Q: What surface of the target does the binder cover?

A: A largely helical face and neighbouring loops of the exodeoxyribonuclease 7 small subunit from Streptosporangiaceae, mixing charged, polar and nonpolar side chains.

Q: The target sequence is: MASRVGDVAEDKQTPSYEQAREELTEVVRRLETGGLTLEQSIELWERGEKLAALCEEWLQGARVKLAAAMAQRQEPQANGSDEAPF

The starting binder, a nanobody numbered sequentially along its chain, is: QVQLQESGGGLVQAGGSLRLSCAASGSVSSRYDMTWYRQAPGKQREWVATMYSGDVPTYASSVEGRFTLSRDNAKNTVYLQMNSLKPEDTAVYYCNLEQGGGIYWGQGTQVTVSS

Backbone model:
């Protein structure tokens, strides 16, 4: 119980990209299928928005890391072009 | 405030069935979401299924059609019926409950599916 506090304050409560993307896909499918009450639909829509924001944050972070790694290719002498990086 | 008790894990042959339970006690709200996750040795934890407040179940594609969520509101218990089990379903299964911003975890129950 007390150890939960650390989980709330850290990234340990954040789903991984794969977890969030898979759940988002299923939330969208469930909304598109229909048959939900208005209240149920609103709850799923709100969850979908949270999952989409998490995926976007993760992708932005990955984009930054990828750009940094490509900038470093100049130093380790990649077998690619010596032209401008991406 | 909330304690989760998982049960129903064990060893089963491929093609068999198990029913997991996650019973919540303590200050349990009438509105909560309950999620099952699983983690196999050497793998990342993966999402399995969520029973959202309002009795809306969702499932990962890898288990849809084989696993079914149900809820017993009188006992604050969510069940995961697992049918047509495969060796790749072998993992520790964890339940998670979220209510009013609080997040609570169970201790996990081992499911082992032998071929």
């Amino acid at each position: 119980m007390a150890s939960r506090v650390g989980d709330v304050a850290e990234d340990k409560q954040t789903p991984s990209y794969e977890q969030a993307r898979e759940e988002l896909t299923e939330v969208v499918r469930r909304l598109e299928t229909g048959g939900l009450t208005l209240e149920q639909s609103i709850e799923l829509w709100e969850r979908g928005e949270k999952l989409a924001a998490l995926c976007e944050e993760w992708l932005q972070g990955a984009r930054v890391k990828l750009a940094a790694a490509m900038a470093q290719r100049q130093e380790p002498q990649a077998n690619g072009s010596d032209e401008a990086p991406f | 405030q909330v304690q989760l008790q998982e049960s129903g894990g064990g060893l089963v042959q491929a093609g068999g069935s198990l029913r997991l339970s996650c019973a919540a006690s303590g200050s349990v709200s009438s509105r909560y979401d309950m999620t099952w996750y699983r983690q196999a040795p050497g793998k990342q934890r993966e999402w399995v299924a969520t029973m959202y407040s309002g009795d809306v179940p969702t499932y990962a594609s890898s288990v849809e059609g084989r696993f079914t969520l149900s809820r017993d509101n009188a006992k604050n218990t969510v069940y995961l019926q697992m049918n047509s089990l495969k060796p790749e379903d072998t993992a520790v299964y964890y339940c998670n409950l979220e209510q009013g911003g609080g997040i609570y975890w169970g201790q996990g129950t081992q499911v082992t599916v032998s071929s």

Where does it sit?

A: It has no reliable placement to begin with. All structures and outcomes here are computed, not measured.

Q: With lysine in place of Tyr52 and tyrosine in place of Val56, both in the binder's CDR2 loop, does it become less sticky?

A: Yes, less sticky, by prediction. Neither version docks convincingly, so contacts cannot explain why.

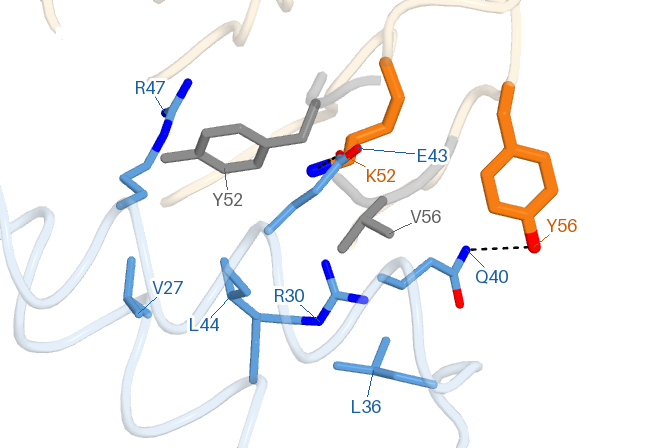
Lysine at 52 and tyrosine at 56 with target Gln40, Leu44 and Arg47, old side chains in gray, new in orange and target residues in blue. Dashes in these pictures mark polar contacts in a single prediction; only those that persist from model to model count as bonds in the text.

Q: In which direction do glutamate in place of Val56 and threonine in place of CDR3's Ile103 push binding?

A: Downward, in the prediction. The placement is still uncertain, and the starting design remains the running best.

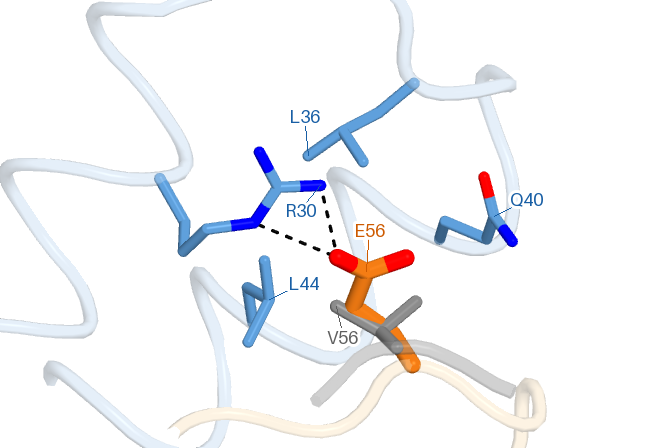
Glutamate at 56 with target Arg30, Leu36, Gln40 and Leu44.

Q: Do aspartate in place of Ser53 and isoleucine in place of Val56 hurt or help?

A: Neither, as modelled. With no dependable interface before or after, this says little about either position.

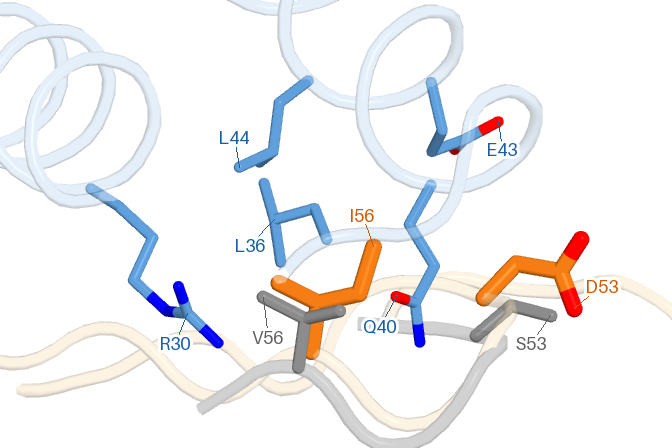
Aspartate at 53 and isoleucine at 56 with target Gln40, Glu43 and Leu44.

Q: Evaluate histidine in place of Ile103 with aspartate in place of Tyr104: better, worse or equivalent?

A: Predicted to be about equivalent, so neither is kept. His103 grazes target Gln13, and Asp104 finds no lasting partner.

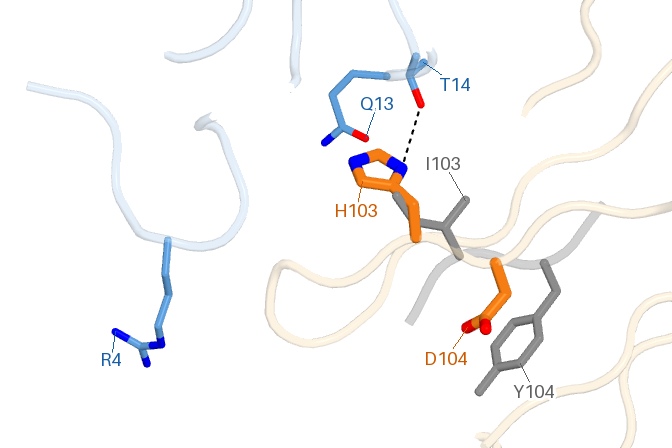
Histidine at 103 and aspartate at 104 with target Arg4, Gln13 and Thr14.

Q: How does the binder fare with lysine in place of Gly54 and threonine in place of Val56?

A: Far better in the prediction, and it becomes the running best. CDR2 now has a defined seat. Lys54 lies against target Gln40 and Glu43, with backbone hydrogen bonds to both, while Thr56 hydrogen-bonds to Gln40 and rests on target Leu44. A positive side chain plausibly suits this acidic patch, and threonine offers both a hydroxyl and a methyl group, but their contributions cannot be separated.

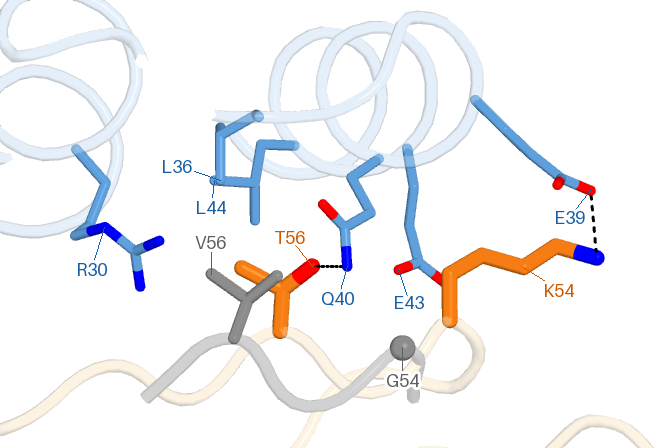
Lysine at 54 and threonine at 56 with target Glu39, Gln40, Glu43 and Leu44.

Q: What is the effect of phenylalanine in place of Tyr52 and aspartate in place of Ser53?

A: Strongly negative, as computed, and the reliable placement disappears. Tyr52 in the running best hydrogen-bonds to target Glu23 and lies against Glu43, Leu44 and Arg47, while Ser53 hydrogen-bonds to Glu43. Phenylalanine lacks the hydroxyl and aspartate brings a negative charge toward Glu43, so either could be responsible.

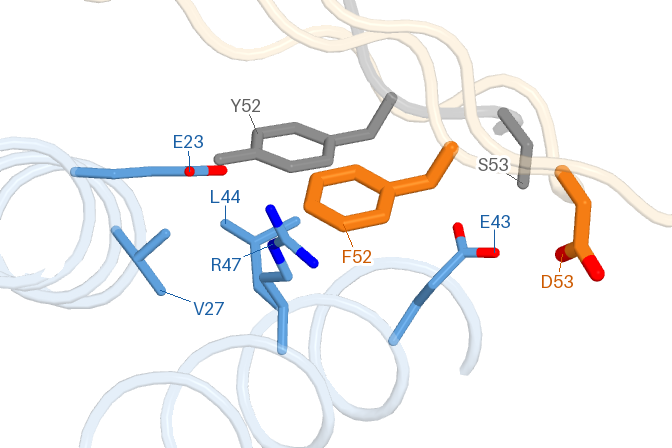
Phenylalanine at 52 and aspartate at 53 with target Glu23, Glu43, Leu44 and Arg47.

Q: Does glutamate in place of Ser53, with tryptophan in place of Thr58, make it less sticky?

A: Yes, far less by prediction, and again without a trustworthy placement. Another acid replaces the serine beside target Glu43, and a large ring replaces the small threonine resting on target Arg30. Repulsion and crowding are both possible causes.

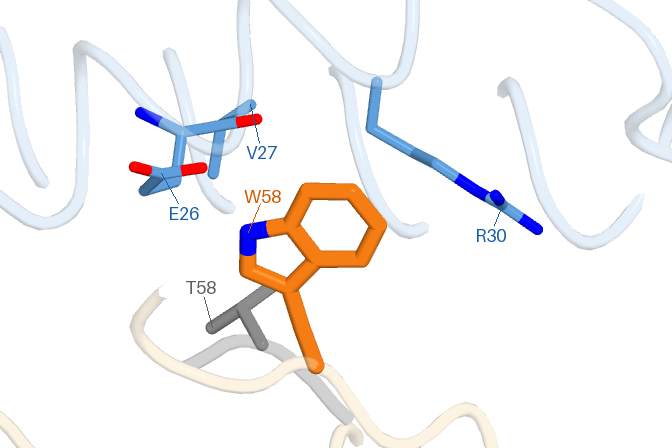
Tryptophan at 58 with target Glu26, Val27 and Arg30.

Q: Which way do asparagine in place of Asp33 and glutamate in place of Asp55 push binding?

A: Upward, as modelled, and both carry forward. Asp33, in CDR1, sits close to the like charge of target Glu43, whereas neutral Asn33 just brushes it. Position 55 only skims target Gln40 either way. Relieved repulsion is the likelier explanation, though neither change is tested alone.

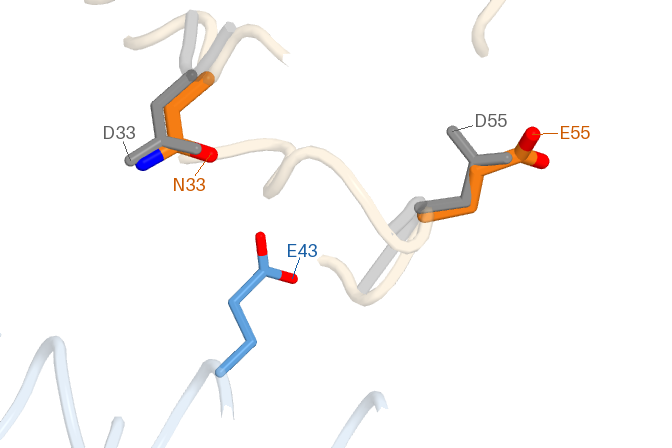
Asparagine at 33 and glutamate at 55 with target Glu43.

Q: Do histidine in place of Lys54 and aspartate in place of Tyr59 help or hurt?

A: They are predicted to hurt. His54 keeps the backbone hydrogen bonds to target Gln40 and Glu43 but loses the salt bridge Lys54 makes here with Glu39. Position 59 still skims target Glu26, now with an acid. The shift toward negative charge may outweigh the loss of an unfavorable approach between binder Glu64 and Glu26.

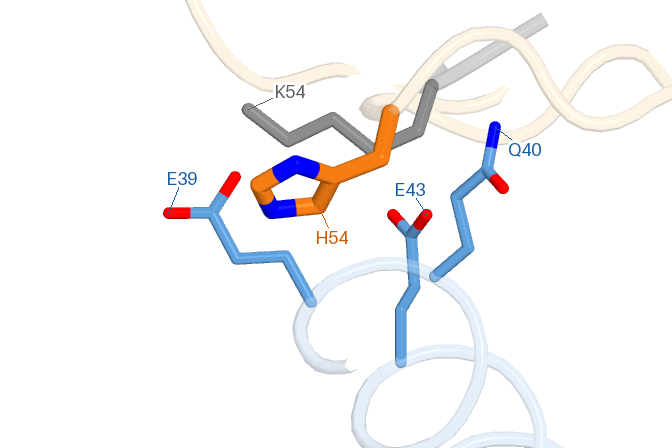
Histidine at 54 with target Glu39, Gln40 and Glu43.

Q: Is the binder better, worse or equivalent with serine in place of Glu98 and phenylalanine in place of Tyr104?

A: Much worse, by prediction. CDR3's Glu98 forms a salt bridge with target Arg47, while short Ser98 scarcely reaches Arg47 or Lys50. Position 104 has no steady partner either way, which suggests the lost interaction at 98 matters. New contacts from binder Arg45 and Trp105 to target Lys12 and Gln13 do not compensate.

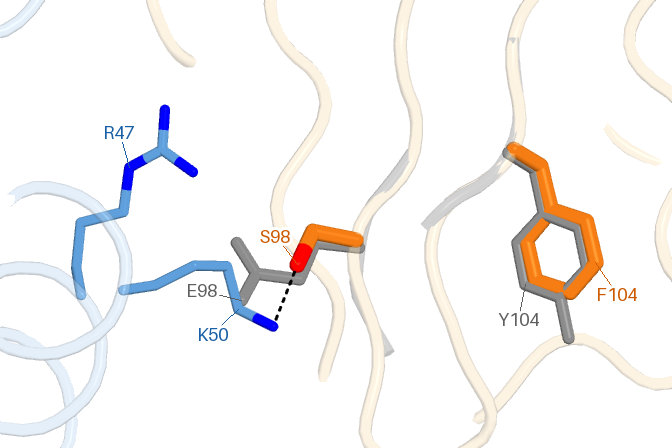
Serine at 98 and phenylalanine at 104 with target Arg47 and Lys50, the old binder laid onto the new pose.

Q: How do valine in place of Met34 and alanine in place of Pro57 fare against the running best?

A: Better in the prediction, and both are kept. Position 34 makes no steady contact and 57 only grazes target Arg30, before and after. Their neighbours shift, however: binder Thr58 moves its packing from Arg30 to target Glu26 and Val27, and Thr56 loses its hydrogen bond to Gln40. The benefit may come indirectly, through loop shape.

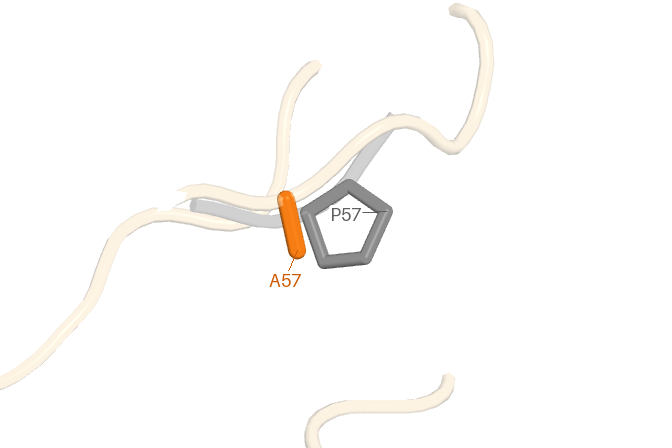
Alanine at 57, with no target residue close enough to draw.

Q: What is the effect of leucine in place of Tyr59 and valine in place of Ile103?

A: About neutral, as computed, so neither is kept. Position 59 still brushes target Glu26, and 103 loses a faint touch on Thr14. Binder Thr56 trades target Leu44 for Gln40. Both changed positions appear peripheral.

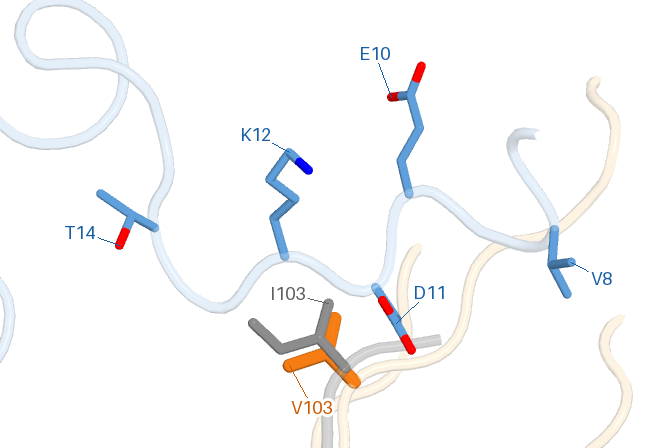
Valine at 103 with target Asp11, Lys12 and Thr14.

Q: With phenylalanine in place of Thr56 and aspartate in place of Ala57, is it less sticky?

A: Yes, predicted to be far less sticky. Thr56 nestles against target Arg30 and Leu44. Phe56 spreads over Leu36, Gln40, Glu43 and Leu44, and Asp57 makes a backbone hydrogen bond to Arg30. But binder Tyr52 loses its bond to target Glu23, Trp47 leaves target Gln19, and binder Glu46 nears the like charge of target Glu22. The local gains seem to unseat the wider interface.

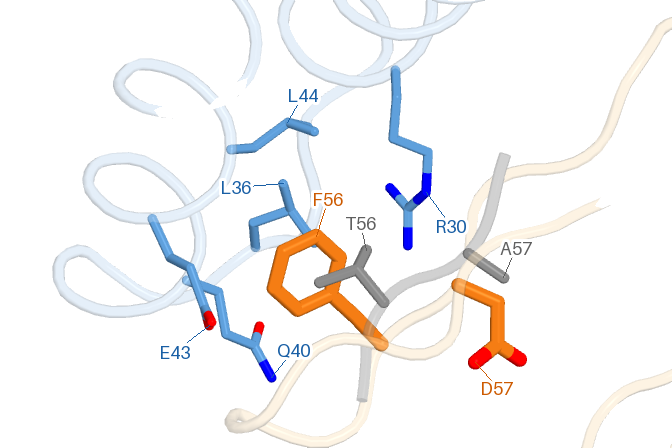
Phenylalanine at 56 and aspartate at 57 with target Arg30, Leu36, Gln40 and Leu44.

Q: Where do asparagine in place of Tyr52 and asparagine in place of Lys54 push binding?

A: Sharply downward, as modelled, leaving no credible placement. The pair removes both the ring lying on target Leu44 and Arg47 and the long chain lying on Gln40 and Glu43. Short amides probably cannot cover the same surface.

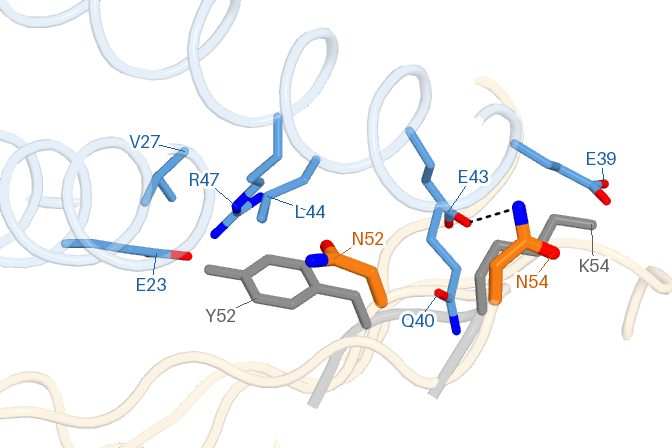
Asparagines at 52 and 54 with target Glu23, Gln40, Glu43, Leu44 and Arg47.

Q: Do glutamine in place of Glu98 and histidine in place of Ile103 hurt or help?

A: Neither, by prediction, and the running best stands. Glu98's salt bridges to target Arg47 and Lys50 give way to a hydrogen bond with Arg47. His103 settles on target Thr14 and bonds to its backbone, while binder Arg45 gains a salt bridge to target Asp11. Either a long polar side chain suffices at 98, or these gains offset the lost charge.

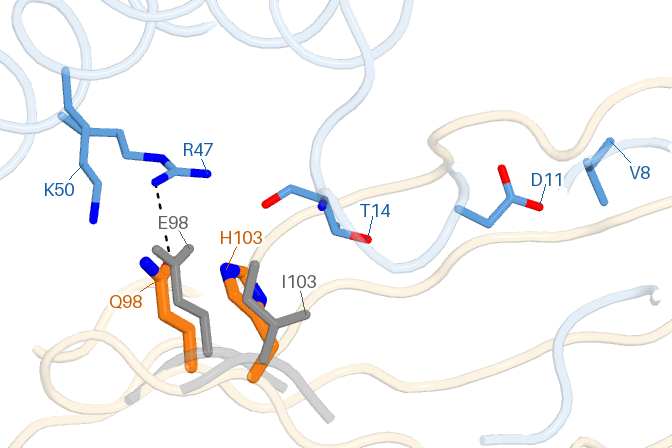
Glutamine at 98 and histidine at 103 with target Thr14, Arg47 and Lys50.

Q: Evaluate tyrosine in place of Ser53 with arginine in place of Tyr59.

A: A worse binder, as predicted. Tyr53 keeps the backbone hydrogen bond to target Glu43 but swaps serine's side-chain bond for packing. Arg59 only skims target Glu26, forming no salt bridge, and binder Thr56 slips from target Leu44 to Gln40. Serine's small hydroxyl may simply fit better.

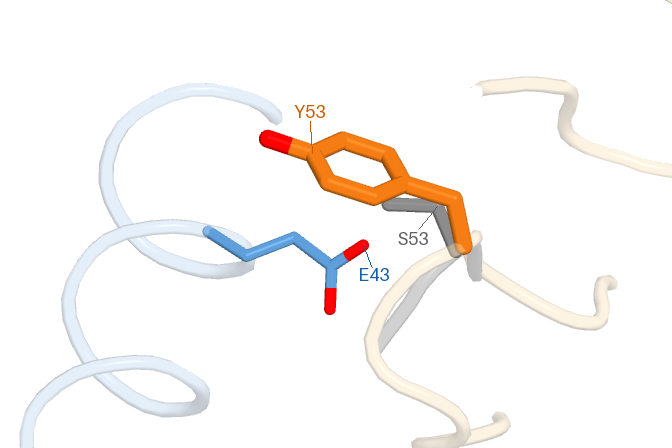
Tyrosine at 53 with target Glu43.

Q: How does it fare with isoleucine in place of Thr50 and aspartate in place of Thr56?

A: Far worse, in the prediction. Asp56 gains a salt bridge to target Arg30 but gives up threonine's packing on Arg30 and Leu44. Position 50 still brushes target Glu23, and now Arg47 too. Binder Lys54 and Thr58 gain packing on target Glu39 and Arg30, respectively. A charge beside nonpolar Leu44 may be costly, but the contacts do not settle the cause.

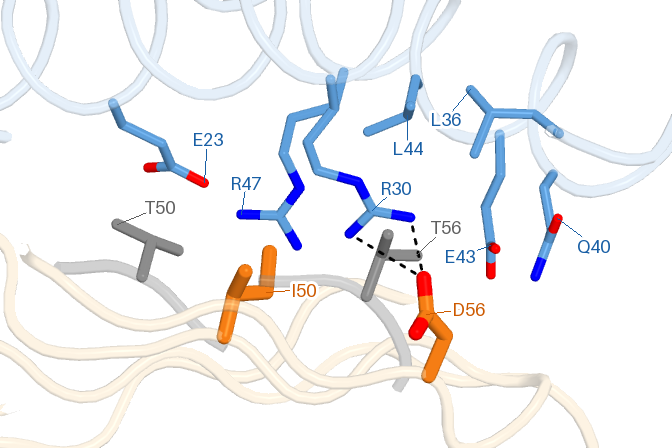
Isoleucine at 50 and aspartate at 56 with target Glu23, Arg30, Leu44 and Arg47.

Q: What is the effect of lysine in place of Tyr52 and valine in place of Ala57?

A: Strongly negative, as computed, with no reliable placement. Position 57 has little contact to lose, whereas lysine removes the ring at 52 and could put a positive charge near target Arg47. That makes 52 the likelier cause.

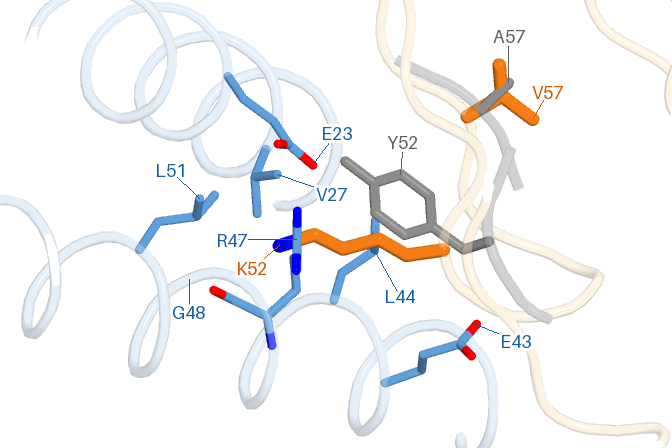
Lysine at 52 and valine at 57 with target Glu23, Leu44 and Arg47, the variant laid onto the earlier design's pose.

Q: Which design is best overall?

A: The one carrying Asn33, Val34, Lys54, Glu55, Thr56 and Ala57. It has a confident modelled interface and is predicted to bind far better than the start. Its sequence is: QVQLQESGGGLVQAGGSLRLSCAASGSVSSRYNVTWYRQAPGKQREWVATMYSKETATYASSVEGRFTLSRDNAKNTVYLQMNSLKPEDTAVYYCNLEQGGGIYWGQGTQVTVSS

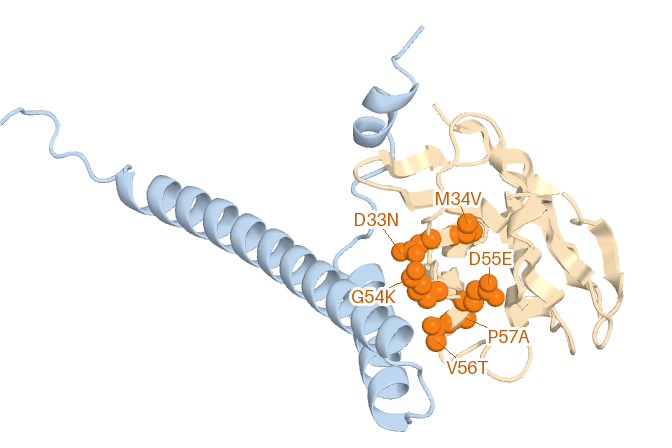
The final complex, with the target pale blue, the binder pale orange and side chains that differ from the start as orange spheres.

Q: What does this target want from a binder?

A: The predictions favor a closely fitted CDR2: tyrosine at 52 to bond with target Glu23 and cover Leu44 and Arg47, serine at 53 for Glu43, lysine at 54 along Gln40 and Glu43, and compact threonines at 56 and 58 against Arg30, Leu44, Glu26 and Val27. They favor a neutral residue at 33 and a long acidic or polar one at 98, facing target Arg47.

The binder's framework completes the modelled interface, with Tyr37, Arg45, Trp47 and Trp105 meeting the target between Thr14 and Glu26. Positions 59 and 103 look more tolerant.

Since every round pairs its changes, single-position preferences remain inferences. With that caution, the predictions argue against replacing Tyr52, placing acids near target Glu43, shortening 98 to serine, adding bulk at 56 or 58, or giving up packing at 56 for a salt bridge.